The target is the flagellar protein FliO/FliZ from Neptunomonas.

Target sequence: MTWFVLVVIVMAGLGYWNWQKTQDQLQVLRNSSFNITADLKGEPRLVIDSTQRQLALVSPQGYRIIPMSAIVHSEMEFDRGVQIDKNFRIELQLIMSERSAGPVVYENETLARAALEKLHSALR

Starting nanobody: EVKLVESGGGLVQPGGSLRLSCAASGSISILAVMGWYRQTPGKQRDLVADILINGRTAYGDSVKGRFTISRDNTKNTVYLQMNSLKPEDTAVYYCYGWDGQYNLYWGQGTQVTVSS

Here is the predicted structure of the unmutated complex.
Amino acid sequence: MTWFVLVVIVMAGLGYWNWQKTQDQLQVLRNSSFNITADLKGEPRLVIDSTQRQLALVSPQGYRIIPMSAIVHSEMEFDRGVQIDKNFRIELQLIMSERSAGPVVYENETLARAALEKLHSALR
Amino acid sequence: EVKLVESGGGLVQPGGSLRLSCAASGSISILAVMGWYRQTPGKQRDLVADILINGRTAYGDSVKGRFTISRDNTKNTVYLQMNSLKPEDTAVYYCYGWDGQYNLYWGQGTQVTVSS
């Protein structure tokens, strides 16, 4: 009883601490020249500056800014499961990179697809 | 380690032309994206134009048809030909480069002034 409750409390505290660090990095980004015009959420957090035509990936450790021109292709991917598909994510294929930027992970297909639509609109 | 050096700014009358240059020096790798932003006082930076290593270009709406971006990959240099200049084009023009991975590089800026 008490042991597993303590584990749950510690895991919740770690989750909140990581969330708070991401909010801190979003604030650092907002205090910079980056103007967040759309928040596509996800993990890492995907945010858009349509004015400067940049996007940013924000995590507890920091942020990474990518010019929109560098994105060759963006798509939703997932892992095939036994009964249902899982791990819905957006992959960003960058010019001159063998590895995509991301993945940006979403809780479900609906959220990932909504974010992908907003991303494609911003990249246009 | 990588340094961007702009040149070619100055004062020009409306309808005139200027050519900006920006050379990347330091560690020798070809930048995946090179281009130009501009900023007027009190406003955010706007993308003027950029050009990918494969030659694809993008232009801001306000400069399409008047500005032409090009690059010389052997010299790691980007050029911006600015024609039919208007007073609204008055700004500090910043060269930028993106290495294809994690690093964005910025020049110190060159002033372009379009005035009678």
């Amino acid at each position: 009883m008490t042991w597993f409750v303590l584990v749950v409390i510690v895991m919740a505290g770690l989750g909140y601490w990581n969330w708070q660090k991401t909010q801190d990095q979003l604030q650092v980004l907002r205090n910079s020249s980056f103007n967040i015009t759309a928040d596509l959420k996800g993990e890492p957090r995907l945010v858009i500056d349509s004015t400067q035509r940049q996007l940013a990936l924000v995590s507890p450790q920091g942020y990474r800014i990518i010019p929109m021109s560098a994105i060759v292709h963006s798509e939703m991917e997932f892992d095939r499961g036994v009964q249902i598909d899982k791990n819905f994510r957006i992959e960003l294929q960058l010019i001159m990179s063998e590895r995509s930027a991301g993945p940006v992970v979403y809780e479900n297909e609906t959220l990932a697809r909504a974010a992908l639509e907003k991303l494609h609109s911003a990249l246009r | 380690e990588v340094k961007l050096v702009e040149s070619g700014g100055g004062l020009v009358q409306p309808g005139g032309s200027l050519r900006l240059s920006c050379a990347a020096s330091g560690s020798i790798s070809i930048l995946a994206v090179m281009g130009w932003y501009r900023q007027t006082p009190g406003k955010q930076r706007d993308l003027v134009a950029d050009i990918l290593i494969n030659g694809r270009t993008a232009y801001g709406d306000s400069v399409k048809g008047r500005f032409t971006i090009s690059r010389d990959n052997t010299k790691n240099t980007v050029y911006l030909q600015m024609n039919s200049l208007k007073p609204e084009d008055t700004a500090v023009y910043y060269c930028y480069g993106w290495d294809g991975q994690y690093n964005l590089y910025w020049g110190q800026g060159t002033q372009v002034t379009v005035s009678s």

Every structure and binding outcome here is a computed prediction, and none is measured.

What happens with I30L and A32D in the binder's CDR1 (numbering each chain sequentially), where Ile30 grazes target Met96 and Ala32 rests against it? Predicted binding is about the same, so the starting design remains the incumbent. Leu30 finds no steady partner, while Asp32 meets target Ile95 and forms a salt bridge with target Arg99. Binder Ile53 loses target Met96, so gains and losses may cancel.

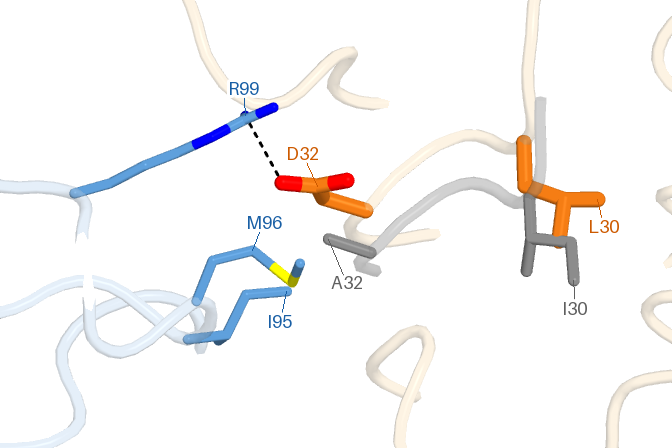
A32D and I30L beside target Ile95, Met96 and Arg99, with old side chains gray, new ones orange and target residues blue. Throughout, dashed lines are the polar contacts of just the one model drawn; the text counts only contacts that most of the models share.

In CDR3, binder Tyr102 lies against target Arg64, and Leu104 against target Ile65. What do Y102F and L104Y do? They strengthen predicted binding, and both are carried forward. Phe102 keeps the same partner, while Tyr104 retains target Ile65, reaches Pro67 and takes over binder Tyr37's hydrogen bond to target Gln54. The larger ring plausibly covers more nonpolar surface, though neither change is tested alone.

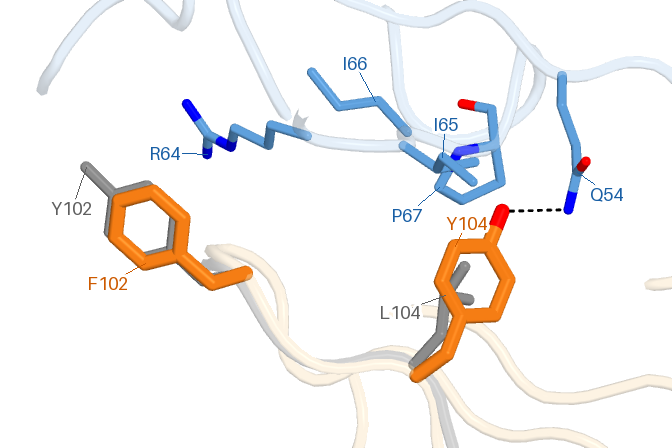
L104Y and Y102F with target Gln54, Arg64, Ile65 and Pro67.

How about Y96L and Q101W in CDR3, where Tyr96 brushes target Pro67 and the backbone of Gln101 hydrogen-bonds to target Arg64? Predicted binding is far weaker, and the incumbent stays. No reliable complex emerges. Tryptophan could make the same backbone bond, so its bulk may be the trouble.

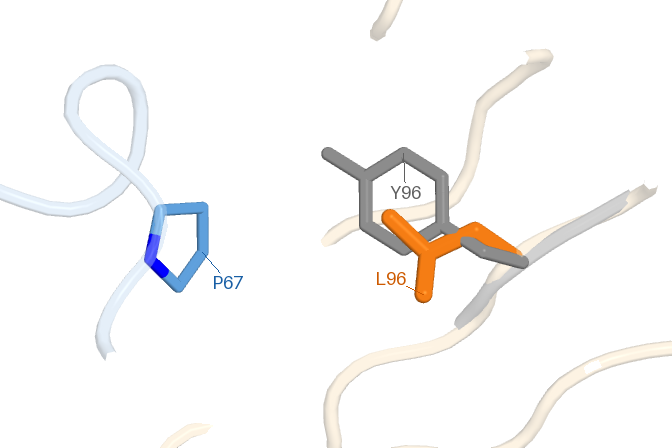
Y96L near target Pro67, overlaid on the earlier pose.

Binder Ala32 still touches target Met96, and binder Gln101 still bonds to target Arg64. What follows from A32N and Q101R? Much weaker predicted binding rules the pair out. The binder's placement is uncertain, but arginine near arginine could bring repulsion, and polar asparagine may suit methionine poorly.

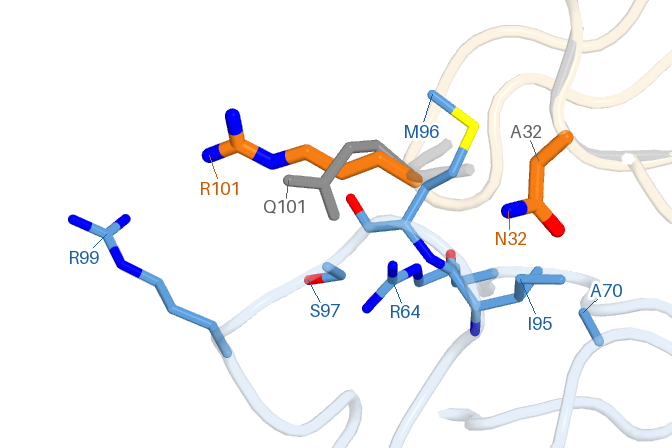
Q101R and A32N on the earlier pose, with target Arg64, Met96 and Arg99.

What if W98L and Y104M replace two CDR3 rings? Trp98 covers target Ile66, Pro67, Ala70 and Leu94, while Tyr104 engages target Gln54, Ile65 and Pro67. Predicted binding weakens sharply, and neither change is kept. The variant has no dependable binding position, perhaps because the smaller side chains cannot cover this broad, mostly hydrophobic patch.

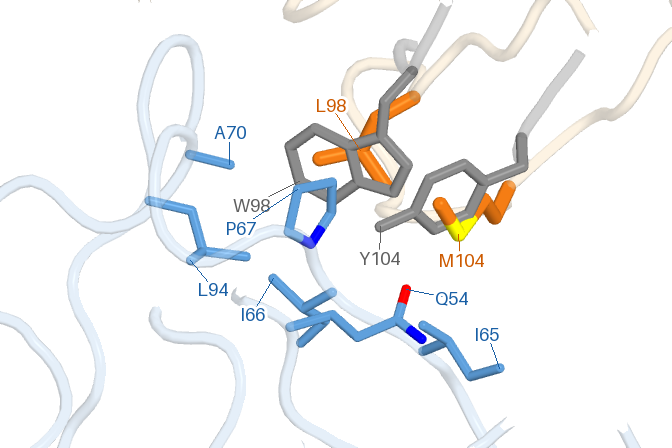
W98L and Y104M among target Gln54, Ile65, Pro67, Ala70 and Leu94.

Does it matter if the changes stay nonpolar, as in A32L and I53V? Ala32 contacts target Met96, and Ile53 in CDR2 contacts target Ile95 and Met96. Predicted binding is weaker, so the incumbent holds. Leu32 only skims target Ile95, and Val53 only skims target Met96. Binder Arg56 gains a hydrogen bond to the backbone of target Ser69, but binder Trp98 loses target Leu94. Looser packing probably outweighs the new bond.

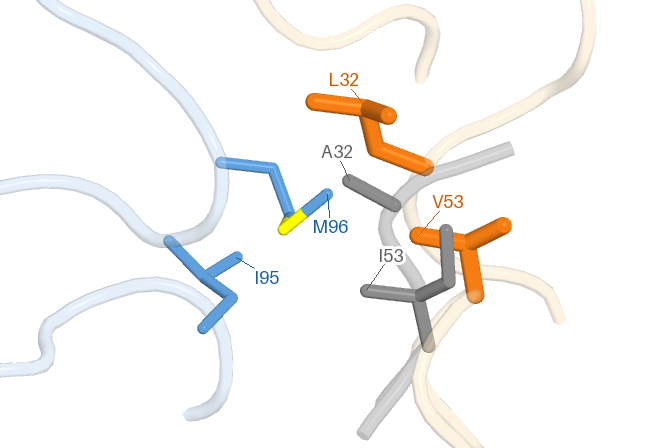
A32L and I53V next to target Ile95 and Met96.

What about L52H and I53D in CDR2, where Leu52 sits against target Ser69 and Ile95, and Ile53 against target Ile95 and Met96? The variant is predicted to bind far more weakly and is dropped. Its contacts cannot be trusted, but burying polar or charged groups against isoleucine and methionine is likely costly.

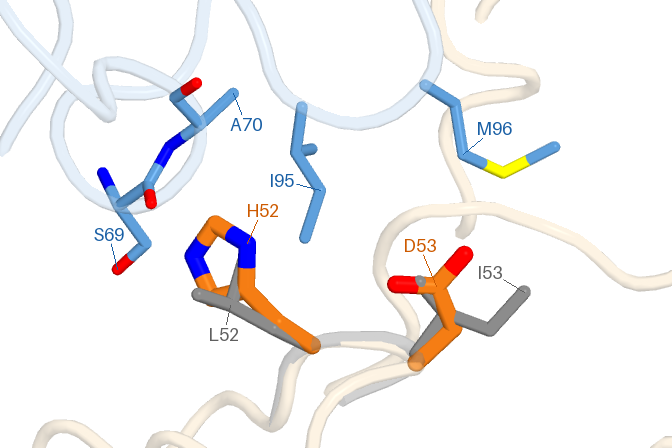
L52H and I53D on the earlier pose, facing target Ser69, Ile95 and Met96.

Asp50 in CDR2 hydrogen-bonds to target Ser69, and binder Phe102 leans on target Arg64. How do D50T and F102D fare? Predicted binding falls far below the incumbent's, with no convincing arrangement of the chains. Threonine may miss the hydrogen bond, and any attraction between the new aspartate and the arginine seems unable to compensate.

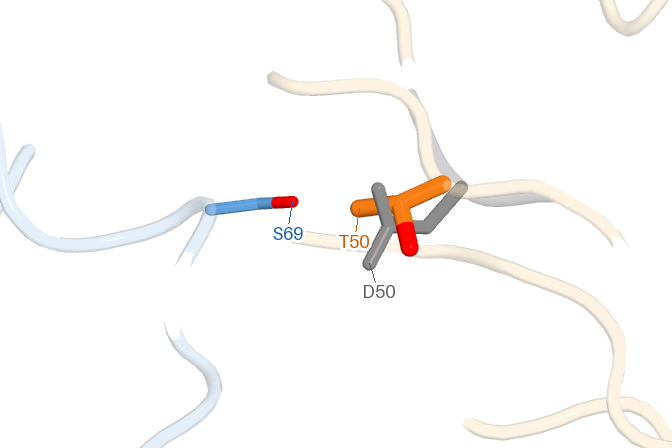
D50T beside target Ser69, placed on the earlier pose.

What comes of enlarging two CDR2 residues with L52Y and A58T? Leu52 contacts target Ser69 and Ile95, and Ala58 just reaches that serine. Predicted binding is much weaker, leaving the incumbent in place. With no trustworthy complex to inspect, crowding near the serine is only a guess.

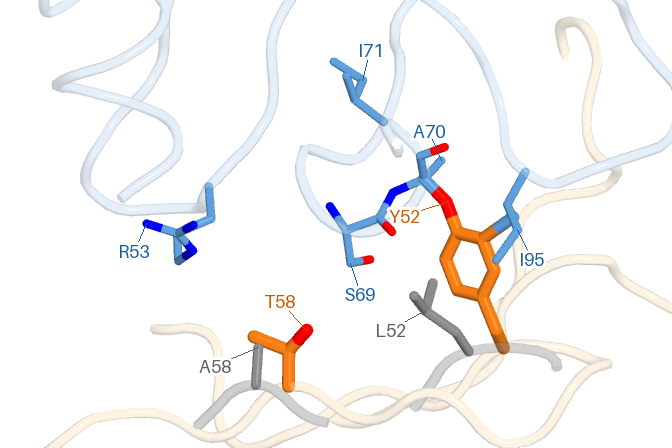
L52Y and A58T with target Arg53, Ser69 and Ile95.

What if Y96L returns, this time with G100T? In CDR3, Tyr96 lightly touches target Pro67, and Gly100 grazes target Leu94, Ile95 and Ser97. Predicted binding is stronger, making this the incumbent. Thr100 settles against target Met96, Leu96 brushes target Gln54, and the binder shifts. Its Val33 gains target Pro67, and its framework gains target Thr51 through Asp46 and a backbone hydrogen bond from Arg45. In exchange, binder Tyr37 loses its bond to the backbone of target Gln52, and binder Trp98 leaves target Ile66 and Ala70. The new seating may explain the gain. Since Y96L is tolerated here, Q101W becomes the likelier culprit in the earlier pairing.

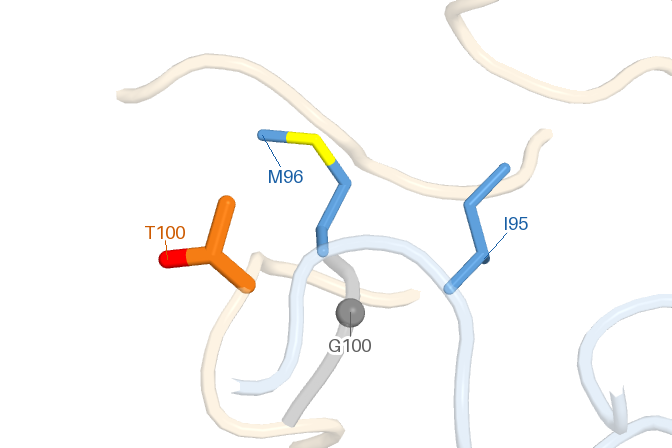
G100T alongside target Ile95 and Met96.

Binder Asp50 still bonds to target Ser69, and binder Leu52 still meets target Ser69 and Ile95. What do D50Y and L52W bring? Far weaker predicted binding, so both are discarded. The chains find no credible fit, probably because large rings crowd this spot and the aspartate's bond is gone.

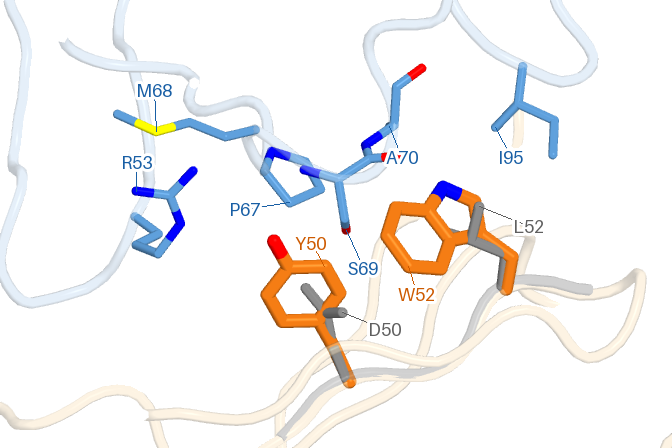
L52W and D50Y on the earlier pose, near target Pro67, Ser69 and Ile95.

How do N54G and Y104L compare, given that Asn54 in CDR2 hardly reaches target Ile95 and binder Tyr104 now rests only on target Ile65? Predicted binding is essentially unchanged, and the incumbent stays. Gly54 has no lasting contact, Leu104 keeps the isoleucine, and binder Gln101 regains its backbone bond to target Arg64. In this seating, leucine appears to supply enough hydrophobic surface.

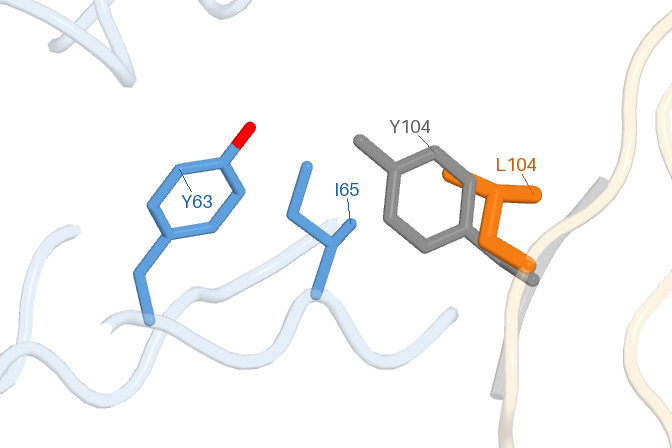
Y104L by target Tyr63 and Ile65.

Since the shift, binder Phe102 lies on target Pro67, Ala70 and Leu94. What happens when F102R accompanies Y104F, at the contact with target Ile65? Predicted binding drops steeply, and the pair is set aside. No firm placement results. Putting a charge on a nonpolar patch seems more damaging than removing tyrosine's hydroxyl.

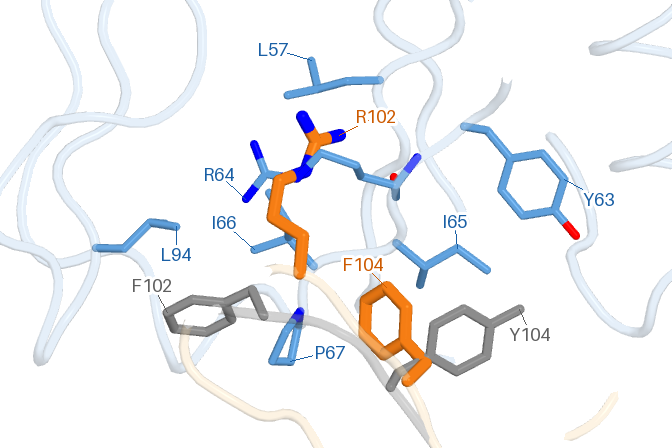
F102R and Y104F on the earlier pose, with target Ile65, Pro67 and Leu94.

What of A58S and Y59W, at CDR2 positions with no steady target contact? Predicted binding is stronger, and both changes join the incumbent. Ser58 just grazes target Ser69 and Trp59 target Arg53, while binder Arg45 loses a hydrogen bond to target Ser33. These contacts do not explain the gain.

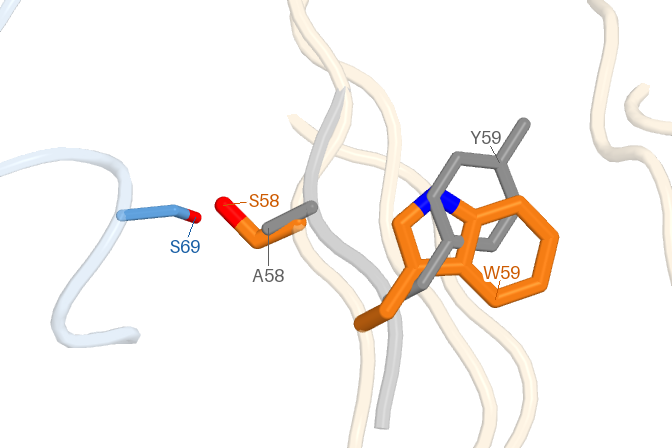
A58S and Y59W near target Ser69.

How do W98L and Y104M fare in this background, where Trp98 covers target Pro67 and hydrogen-bonds to the backbone of target Ile65, the residue that Tyr104 touches? Predicted binding is again far weaker, and the incumbent stands. The binder sits differently, with Leu98 on target Leu111 and Met104 on target Glu107. Leucine lacks tryptophan's broad face and NH donor, which may help anchor the binder at its usual site.

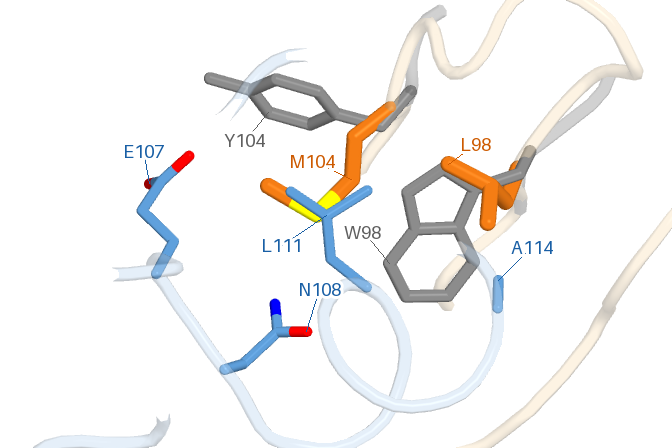
W98L and Y104M by target Glu107 and Leu111, with the old binder laid onto the new pose.

And S58T with Y104L, where Ser58 skims target Ser69 and Tyr104 meets target Ile65? Predicted binding is about level, so neither is adopted. Thr58 brushes target Arg53 and Ser69, and Leu104 keeps the isoleucine. Binder Arg45 gains hydrogen bonds to target Ser33 and Gln52, while binder Tyr37 loses its bond to target Gln54, apparently an even trade.

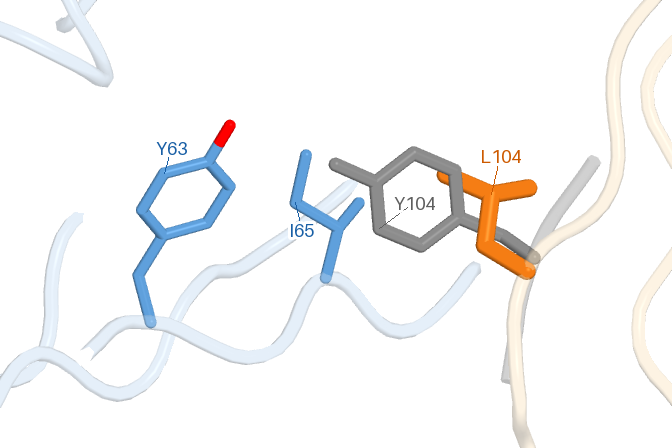
Y104L with target Tyr63 and Ile65.

What if F102Q puts a neutral amide where Phe102 covers target Pro67, Ala70 and Leu94, together with Y104F at the contact with target Ile65? Predicted binding is much weaker than the incumbent's, and the complex is unresolved. As with arginine, losing the nonpolar ring is the likely cause, although both trials share Y104F, which cannot be cleared.

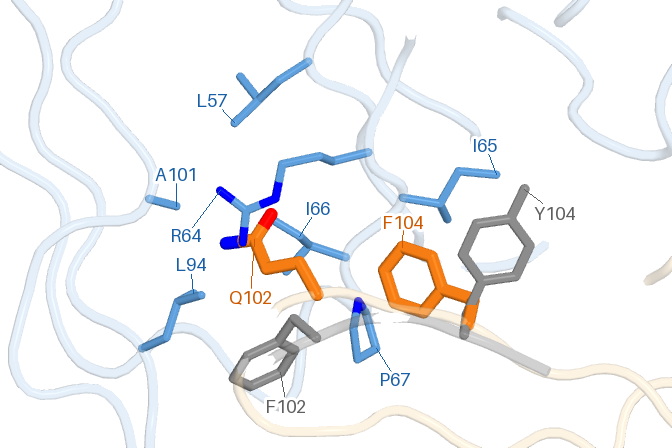
F102Q and Y104F on the earlier pose, beside target Ile65, Pro67 and Leu94.

What do V33P and L52T do, when Val33 in CDR1 contacts target Pro67 and binder Leu52 contacts target Ser69 and Ile95? They weaken predicted binding greatly and are not kept. No clear binding position emerges. Proline may distort the backbone, and threonine offers less hydrophobic reach than leucine.

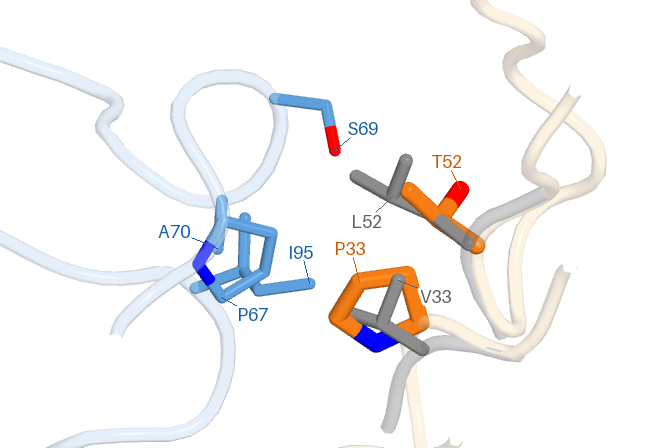
V33P and L52T on the earlier pose, with target Pro67, Ser69 and Ile95.

The best design therefore carries A58S, Y59W, Y96L, G100T, Y102F and L104Y. Its interface is modelled with confidence, and its predicted binding is far stronger than the starting design's.

Final sequence: EVKLVESGGGLVQPGGSLRLSCAASGSISILAVMGWYRQTPGKQRDLVADILINGRTSWGDSVKGRFTISRDNTKNTVYLQMNSLKPEDTAVYYCLGWDTQFNYYWGQGTQVTVSS

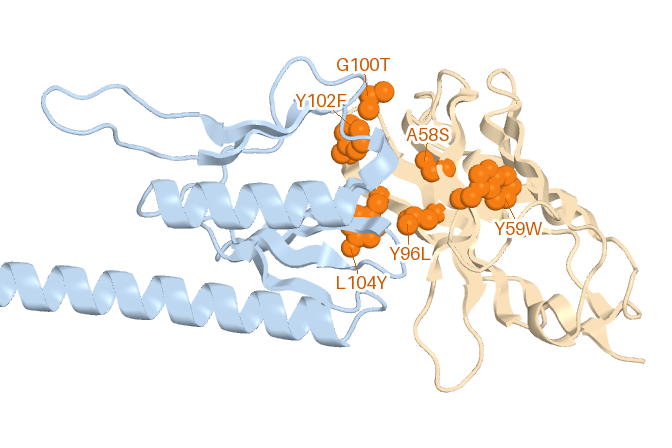
The whole final complex, with the target pale blue, the binder pale orange and side chains that differ from the start as orange spheres.

So what does this target want? The predictions favor nonpolar cover for target Ile65, Pro67, Ala70 and Leu94 through Met96. In the binder's CDR3, that means Trp98, with its bond to the target backbone, a phenylalanine at 102, and either tyrosine or leucine at 104 once the binder has shifted. In CDR1 and CDR2 they favor aliphatic Val33, Leu52 and Ile53, with Asp50 hydrogen-bonding to target Ser69. Framework Tyr37 and Gln44 through Leu47, never varied, meet the polar stretch from target Thr51 to Gln54, along with target Ser33 and Asn35. Binder Leu96 with Thr100, and Ser58 with Trp59, are favored as pairs.

The predictions disfavor bulky rings at binder positions 50 and 52, polar or charged side chains at 52, 53 and 102, tryptophan or arginine at 101, proline at 33, and shrinking Trp98. Because every trial pairs two changes, each single-position preference remains an inference.